The surface this nanobody covers lies on a bacterial PAS fold-4 domain-containing protein. It runs from a helix near the start of the chain across strands to a loop, and mixes hydrophobic side chains with charged ones. All binding outcomes and structures described here come from computation, and none has been measured.

Target sequence: MIDEKVIEAFHIMWDSFPAPVRLIHKNKTVLAVNETAQSMGMKTEVPCFAIGTPEAHKGCMANEAITSNKAQVQHVGSEKIKYWLPVKDYPDVYVHYTITIDSAK

Starting nanobody: QVQLVESGGGVVQPGRSLRLSCAASGFSFRYFPVGWYRQAPGKQRELVASISGQSDETNYADSVKGRFTISRDNSKNTMYLQMNSLKPEDTAVYYCAKRNFINLSRVGYWGQGTQVTVSS

Structure prediction before any mutation:
């Protein structure tokens, strides 16, 4: 049962992560959000492009992550790194999150 | 194995209230969308109310809006349907269901159902 095991594993691994993380199906449905994302009001059971701005969807690397089965990493300006991670043995899903780099001065 | 067990059905007069419960087991209840469906005699099973897995979003059929309230208690793995201002047209077998994440119009698992009869 793909949706049971991978949903549970996602929460085990990501709920304590201090940035918002989403588990997304290749059809763009958000299957799960971690505790941080939930506290920020991010929704499940909606298309992932319903979250964020139109500009945030430009350059999306989800298809590349799924077809290559390799992590995709994109730098957005000097402050953000976006990640799309395939999930081992679950080829129809990926994990997506953005890290904001806090430049110390 | 997924199990869904409904309770709280009965015979009531119009204008009265009932509260249905659905005890869930065999899956991580708190992460999955669930809902109440009903089937009146000679009719197709229809969605009455649904509640999302993580976002506490609810949806209701137009015929029950303002009268019925769906809720969930994840600590007890239980979903509820508070049915107020009951009408004869609410008479049906009520089923709890674990809904499909990918296609929310499909149900993955059904309970056995509980009869609600509203008669004058």
């Amino acid at each position: 049962m793909i949706d049971e095991k991978v949903i549970e594993a996602f929460h085990i691994m990501w709920d304590s992560f201090p940035a918002p993380v989403r588990l997304i199906h290749k059809n763009k449905t958000v299957l799960a959000v971690n505790e941080t994302a939930q506290s920020m009001g991010m929704k499940t059971e909606v298309p992932c492009f319903a979250i964020g701005t139109p500009e945030a969807h430009k350059g999306c690397m989800a298809n590349e992550a799924i077809t290559s089965n390799k992590a995709q990493v994109q730098h957005v300006g000097s402050e953000k790194i976006k990640y799309w991670l395939p999930v081992k043995d679950y080829p129809d899903v990926y994990v997506h999150y953005t890290i904001t780099i806090d430049s110390a001065k | 194995q997924v199990q869904l067990v409904e309770s709280g059905g009965g015979v009531v007069q119009p204008g009265r209230s009932l509260r249905l419960s659905c005890a869930a087991s065999g899956f991580s209840f708190r992460y999955f969308p669930v809902g109440w469906y009903r089937q009146a005699p000679g009719k197709q099973r229809e969605l009455v109310a649904s509640i999302s897995g993580q976002s506490d979003e609810t949806n209701y059929a137009d015929s029950v809006k303002g009268r019925f309230t769906i809720s969930r208690d994840n600590s007890k793995n239980t979903m509820y349907l508070q049915m107020n201002s009951l009408k004869p047209e609410d008479t049906a077998v009520y089923y709890c269901a674990k809904r499909n994440f990918i296609n929310l119009s499909r149900v993955g698992y059904w309970g056995q159902g509980t009869q609600v009869t509203v008669s004058s």

On the target, the helix presents E4, I7, E8 and H11, the strands H25, T29, L31 and V33, and the loop K43, T44 and E45. Numbering runs sequentially along each chain, with no antibody scheme. Each step edits the best design so far, called the parent. The starting nanobody cannot be placed reliably on the target, so its contacts are unknown.

What does F32->Y do, adding a hydroxyl to a ring in the binder's CDR1? The variant scores about level with the parent and is not kept. Its position on the target remains uncertain.

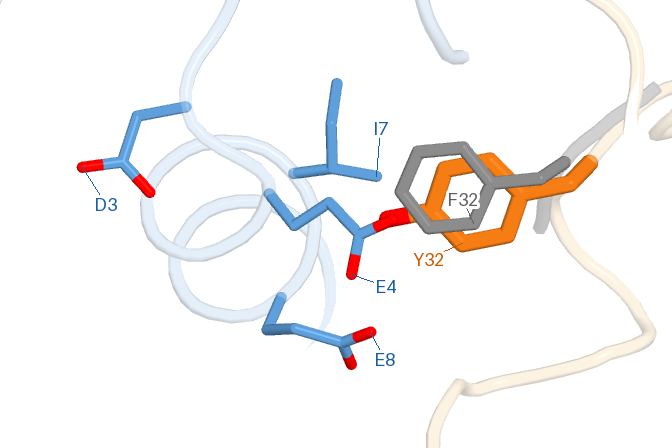
F32->Y is shown with the old side chain in gray, the new one in orange, and target residues E4, I7 and E8 in blue. The close-ups each come from a single predicted structure, whose polar contacts are dashed; the discussion ignores those that don't recur across predictions.

How about I102->L, which moves the branch of a hydrophobic side chain in CDR3? Predicted binding is essentially unchanged, and the parent stays. There is still no dependable complex to inspect.

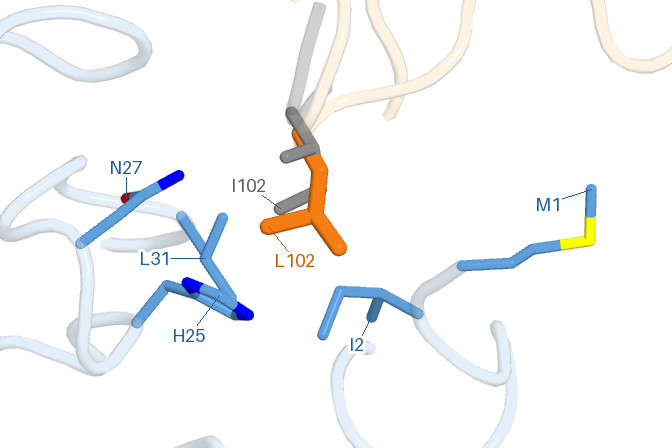
I102->L beside target residues I2, H25 and L31.

What follows from S52->H/F101->W, which enlarges one residue in CDR2 and another in CDR3? This design is expected to be a weaker binder. Without trustworthy contacts or separate tests, neither edit can be singled out.

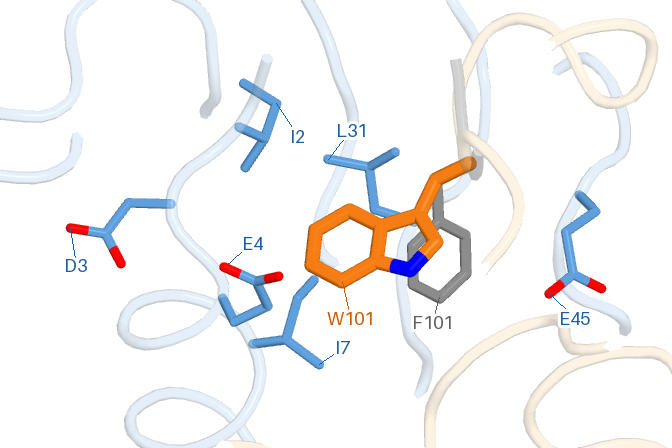
F101->W with target residues I7, L31 and E45.

Back in CDR1, what if Y31->H trades a phenol for a smaller imidazole? It scores below the parent. Some useful ring surface may be lost, though neither model is firm enough to show it.

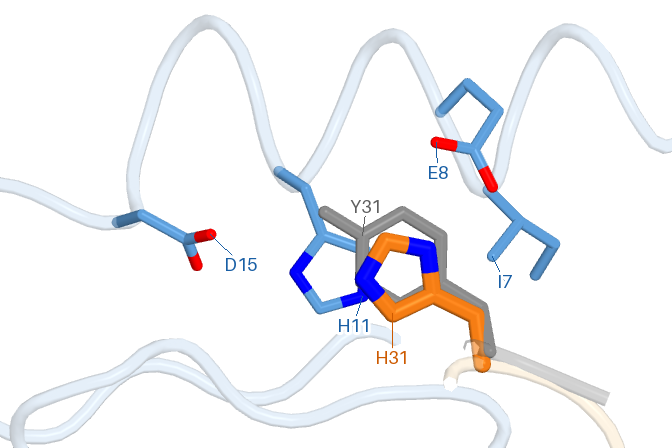
Y31->H near target residues I7, E8 and H11.

How does CDR1 take P33->Y, a large aromatic in place of proline? A weaker binder is expected. Proline restricts the backbone and may help shape this loop, but there are no reliable contacts to check that against.

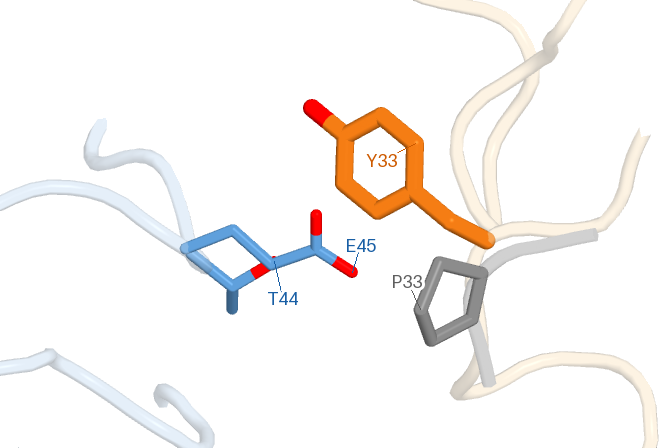
P33->Y alongside target residues T44 and E45.

And K98->Y, which removes a positive charge from CDR3? The result falls below the parent. The charge could matter on a surface with several glutamates, although the binding geometry is unresolved here too.

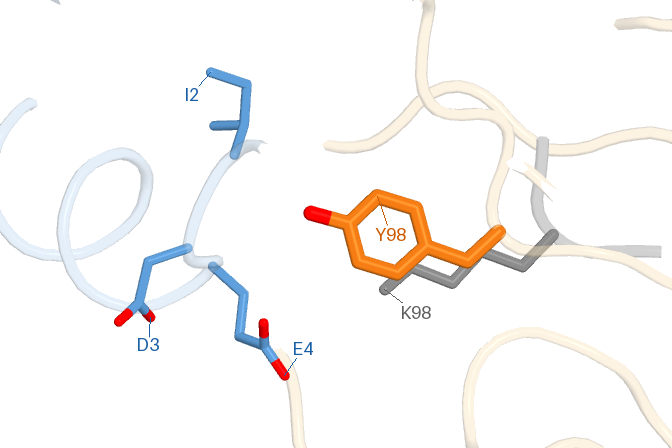
K98->Y with target residues I2, D3 and E4.

What happens when Q54->T puts a short, branched polar residue into CDR2? The variant is expected to bind more weakly, so the starting design remains the parent. Glutamine's reach may be useful, but neither design settles into a position that would confirm this.

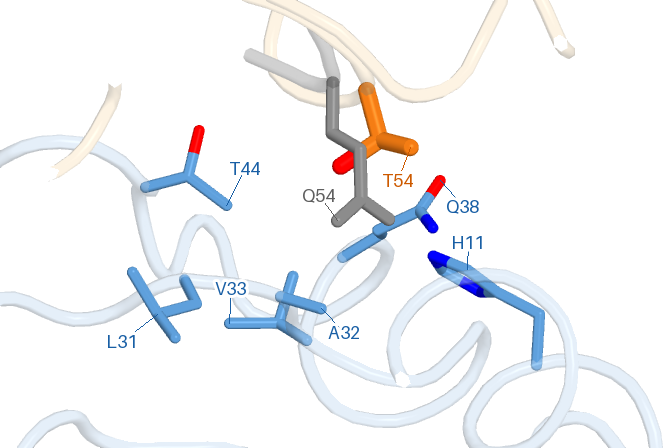
Q54->T among target residues V33, Q38 and T44.

What comes of S28->T/F32->Y, which adds a methyl group and a hydroxyl to CDR1? The pair scores above the parent and takes its place. The nanobody now has a well-defined position: its T28 and Y32 both hydrogen-bond to target E8, and Y32 lies against target E4 and I7. Since F32->Y alone made no clear difference, T28 appears to matter, perhaps because its branched side chain steadies the loop. Whether it also needs Y32 for this gain is not isolated.

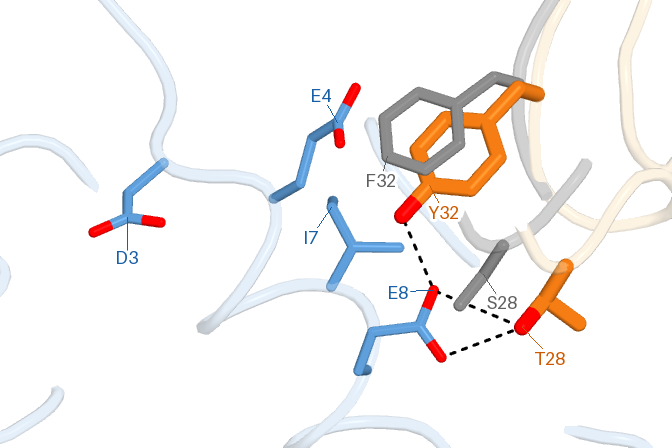
S28->T/F32->Y beside target residues E4, I7 and E8.

In the new parent, binder Q54 rests against target V33 and T44, hydrogen-bonds to the backbone of V33, and bonds through its own backbone to target Q38. Binder E57 forms a salt bridge with target K43. Where does Q54->H/E57->Q lead? It scores far below the parent, and the placement becomes uncertain again. Glutamine cannot keep the salt bridge, and histidine may not reproduce the amide's hydrogen bond, so either edit could be responsible.

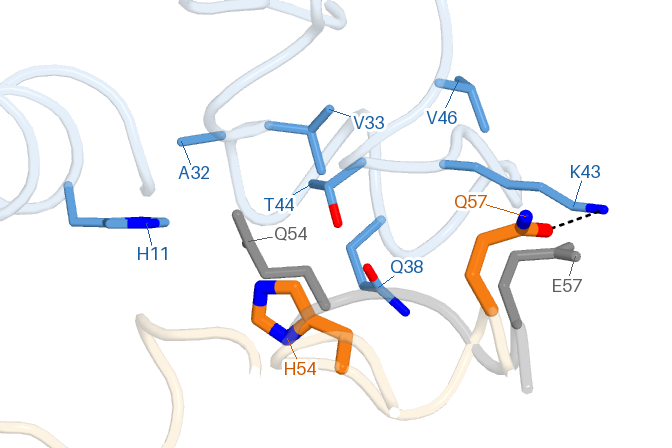
Q54->H/E57->Q with target residues V33, Q38, K43 and T44.

Binder F101 sits against target I7, L31 and E45, so what does F101->P do? This design is expected to be a stronger binder and becomes the parent. P101 only grazes those residues and target T29, but contacts appear elsewhere. The backbones of binder G53 and Q54 hydrogen-bond to target E45 and T44, respectively, and binder I102 meets target L31. A compact, rigid residue probably lets the neighboring parts of the binder settle closer.

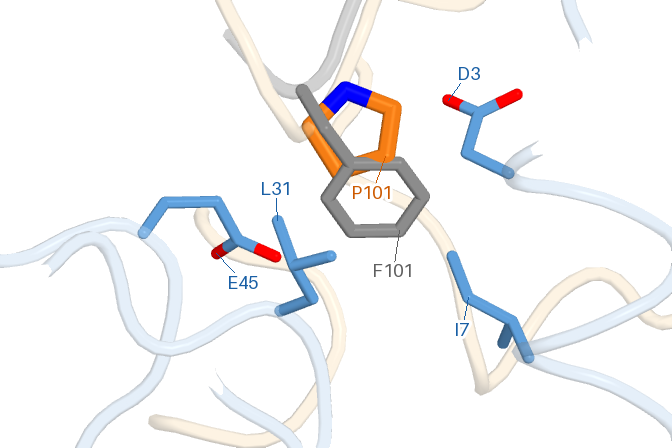
F101->P near target residues I7, L31 and E45.

Binder P33 leans on target E45. What if P33->K puts a positive charge there? A much weaker binder is predicted, with no reliable placement. Lysine could in principle pair with glutamate, but both lysine and tyrosine have now fared poorly here, suggesting that proline's small size or backbone constraint matters more.

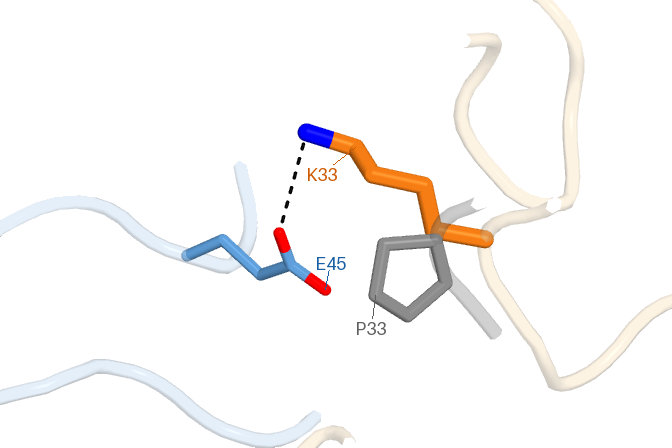
P33->K next to target residue E45.

How does E57->W/I102->W fare, when binder E57 pairs with target K43 and binder I102 contacts target H25 and L31? It lands far below the parent, and the complex can no longer be modelled with confidence. The lost charge, crowding by the large rings, or both may be to blame.

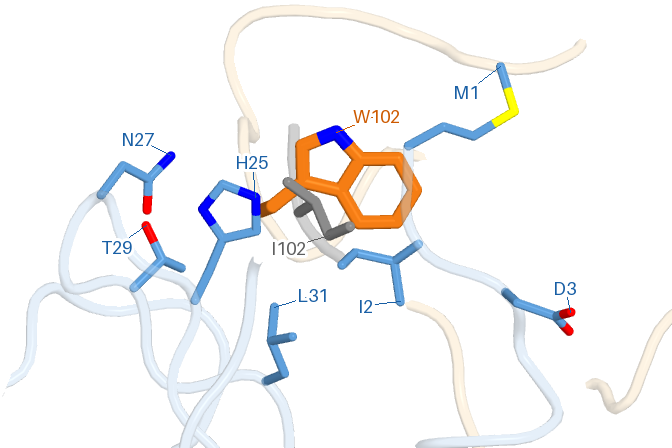
I102->W with target residues I2, H25, T29 and L31.

What about Y32->S/I102->L, given that binder Y32 engages target E4, I7 and E8, while binder I102 lies on target H25 and L31? The combination scores below the parent and is dropped. L102 reaches target I2, H25, T29 and L31, but S32 only brushes target E4. Binder Y31 also loses its contact with target E8, and binder Q54 its backbone bond to target T44. New contacts from binder T28 and Y109 apparently do not compensate.

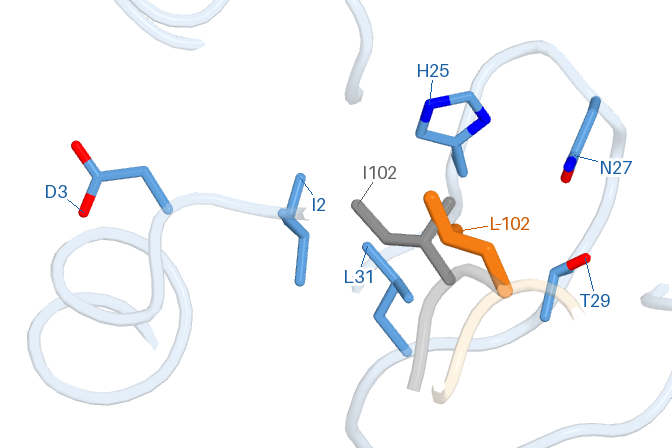
I102->L among target residues I2, H25, T29 and L31.

What does I102->L do alone in this parent, starting from the same contacts with target H25 and L31? It is expected to give a stronger binder, and it is carried forward. Leucine keeps both contacts and adds target I2, probably because branching farther from the backbone fits this patch better. That points to Y32->S as the harmful edit in the previous step. The same leucine was neutral in the starting design, so its benefit seems to depend on the rest of the interface being in place.

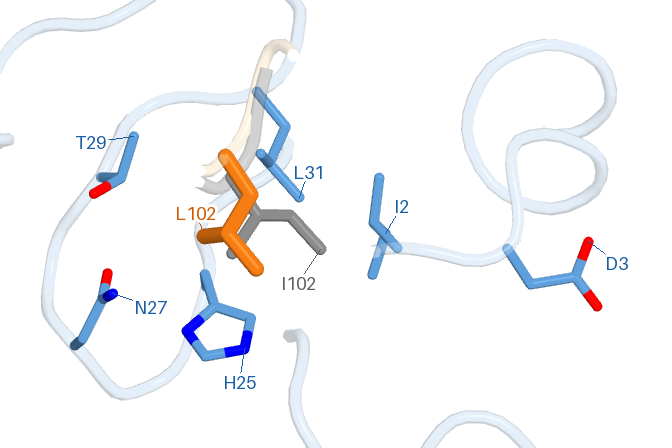
I102->L beside target residues I2, H25 and L31.

Binder G53 hydrogen-bonds through its backbone to target E45, and binder E57 still pairs with target K43. What is the effect of G53->A/E57->D? The design scores far below the parent. A53 makes only glancing contact with target T44 and E45, and D57 skims target V46 with no salt bridge. Binder Q54 also loses hydrogen bonds to target V33, Q38 and T44. The added methyl may displace the loop, and aspartate may be too short to reach the lysine, but the two effects cannot be separated.

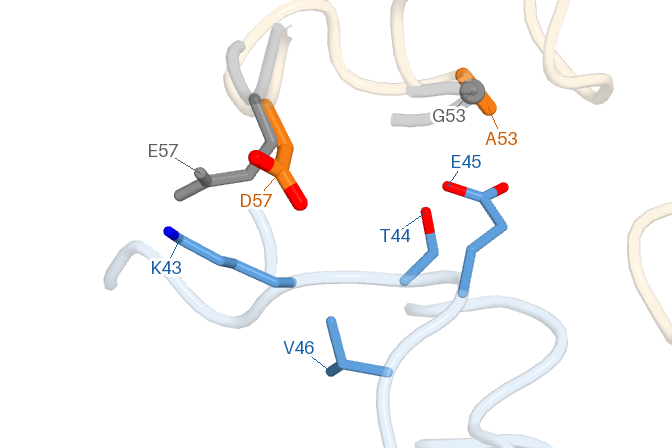
G53->A/E57->D with target residues K43, T44, E45 and V46.

Binder S52 lightly contacts target T44 and E45, while binder S55 rests on target K43. How does S52->R/S55->G turn out? It is expected to be a far weaker binder, and its position on the target is no longer clear. Arginine may be too bulky, as histidine may have been earlier, while glycine removes a contacting side chain and could loosen the loop. Neither edit is tested alone.

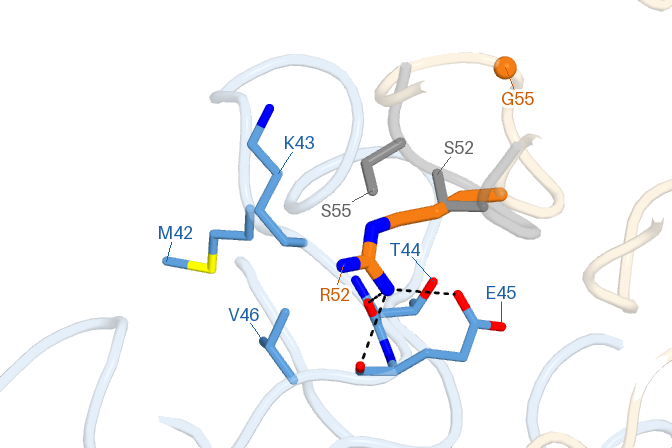
S52->R/S55->G near target residues K43, T44 and E45.

The best design in the series carries S28->T/F32->Y/F101->P/I102->L. It scores far above the start and has a confidently predicted interface.

Its sequence: QVQLVESGGGVVQPGRSLRLSCAASGFTFRYYPVGWYRQAPGKQRELVASISGQSDETNYADSVKGRFTISRDNSKNTMYLQMNSLKPEDTAVYYCAKRNPLNLSRVGYWGQGTQVTVSS

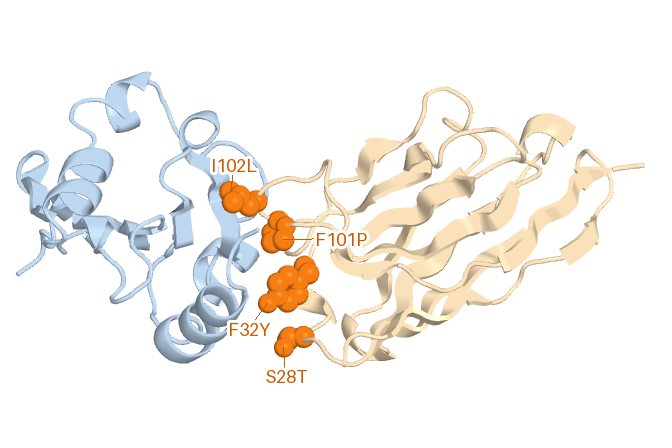
The whole final complex, with the target in pale blue, the binder in pale orange, and side chains that differ from the start as orange spheres.

What, then, does this target want from a binder? Along its helix, the predictions favor tyrosines at binder positions 31 and 32 to cover target I7, with the hydroxyls of binder T28 and Y32 bonding to target E8. They also favor a positive K98, which pairs with target E4. In CDR3, a compact proline is preferred at 101, and leucine at 102 suits the patch formed by target I2, H25 and L31.

At the target's loop, the favored CDR2 has small residues at 52, 53 and 55, a glutamine at 54 that hydrogen-bonds to target V33, Q38 and T44, and a glutamate at 57 that reaches target K43. Binder P33 and L104 lie against target E45.

The predictions argue against large residues at binder position 33, smaller ones at 31 or 32, threonine at 54 and tyrosine at 98. On the less direct evidence of paired edits, they also discourage added bulk at 52, 53, 101 or 102, glycine at 55, and shortening or neutralizing E57.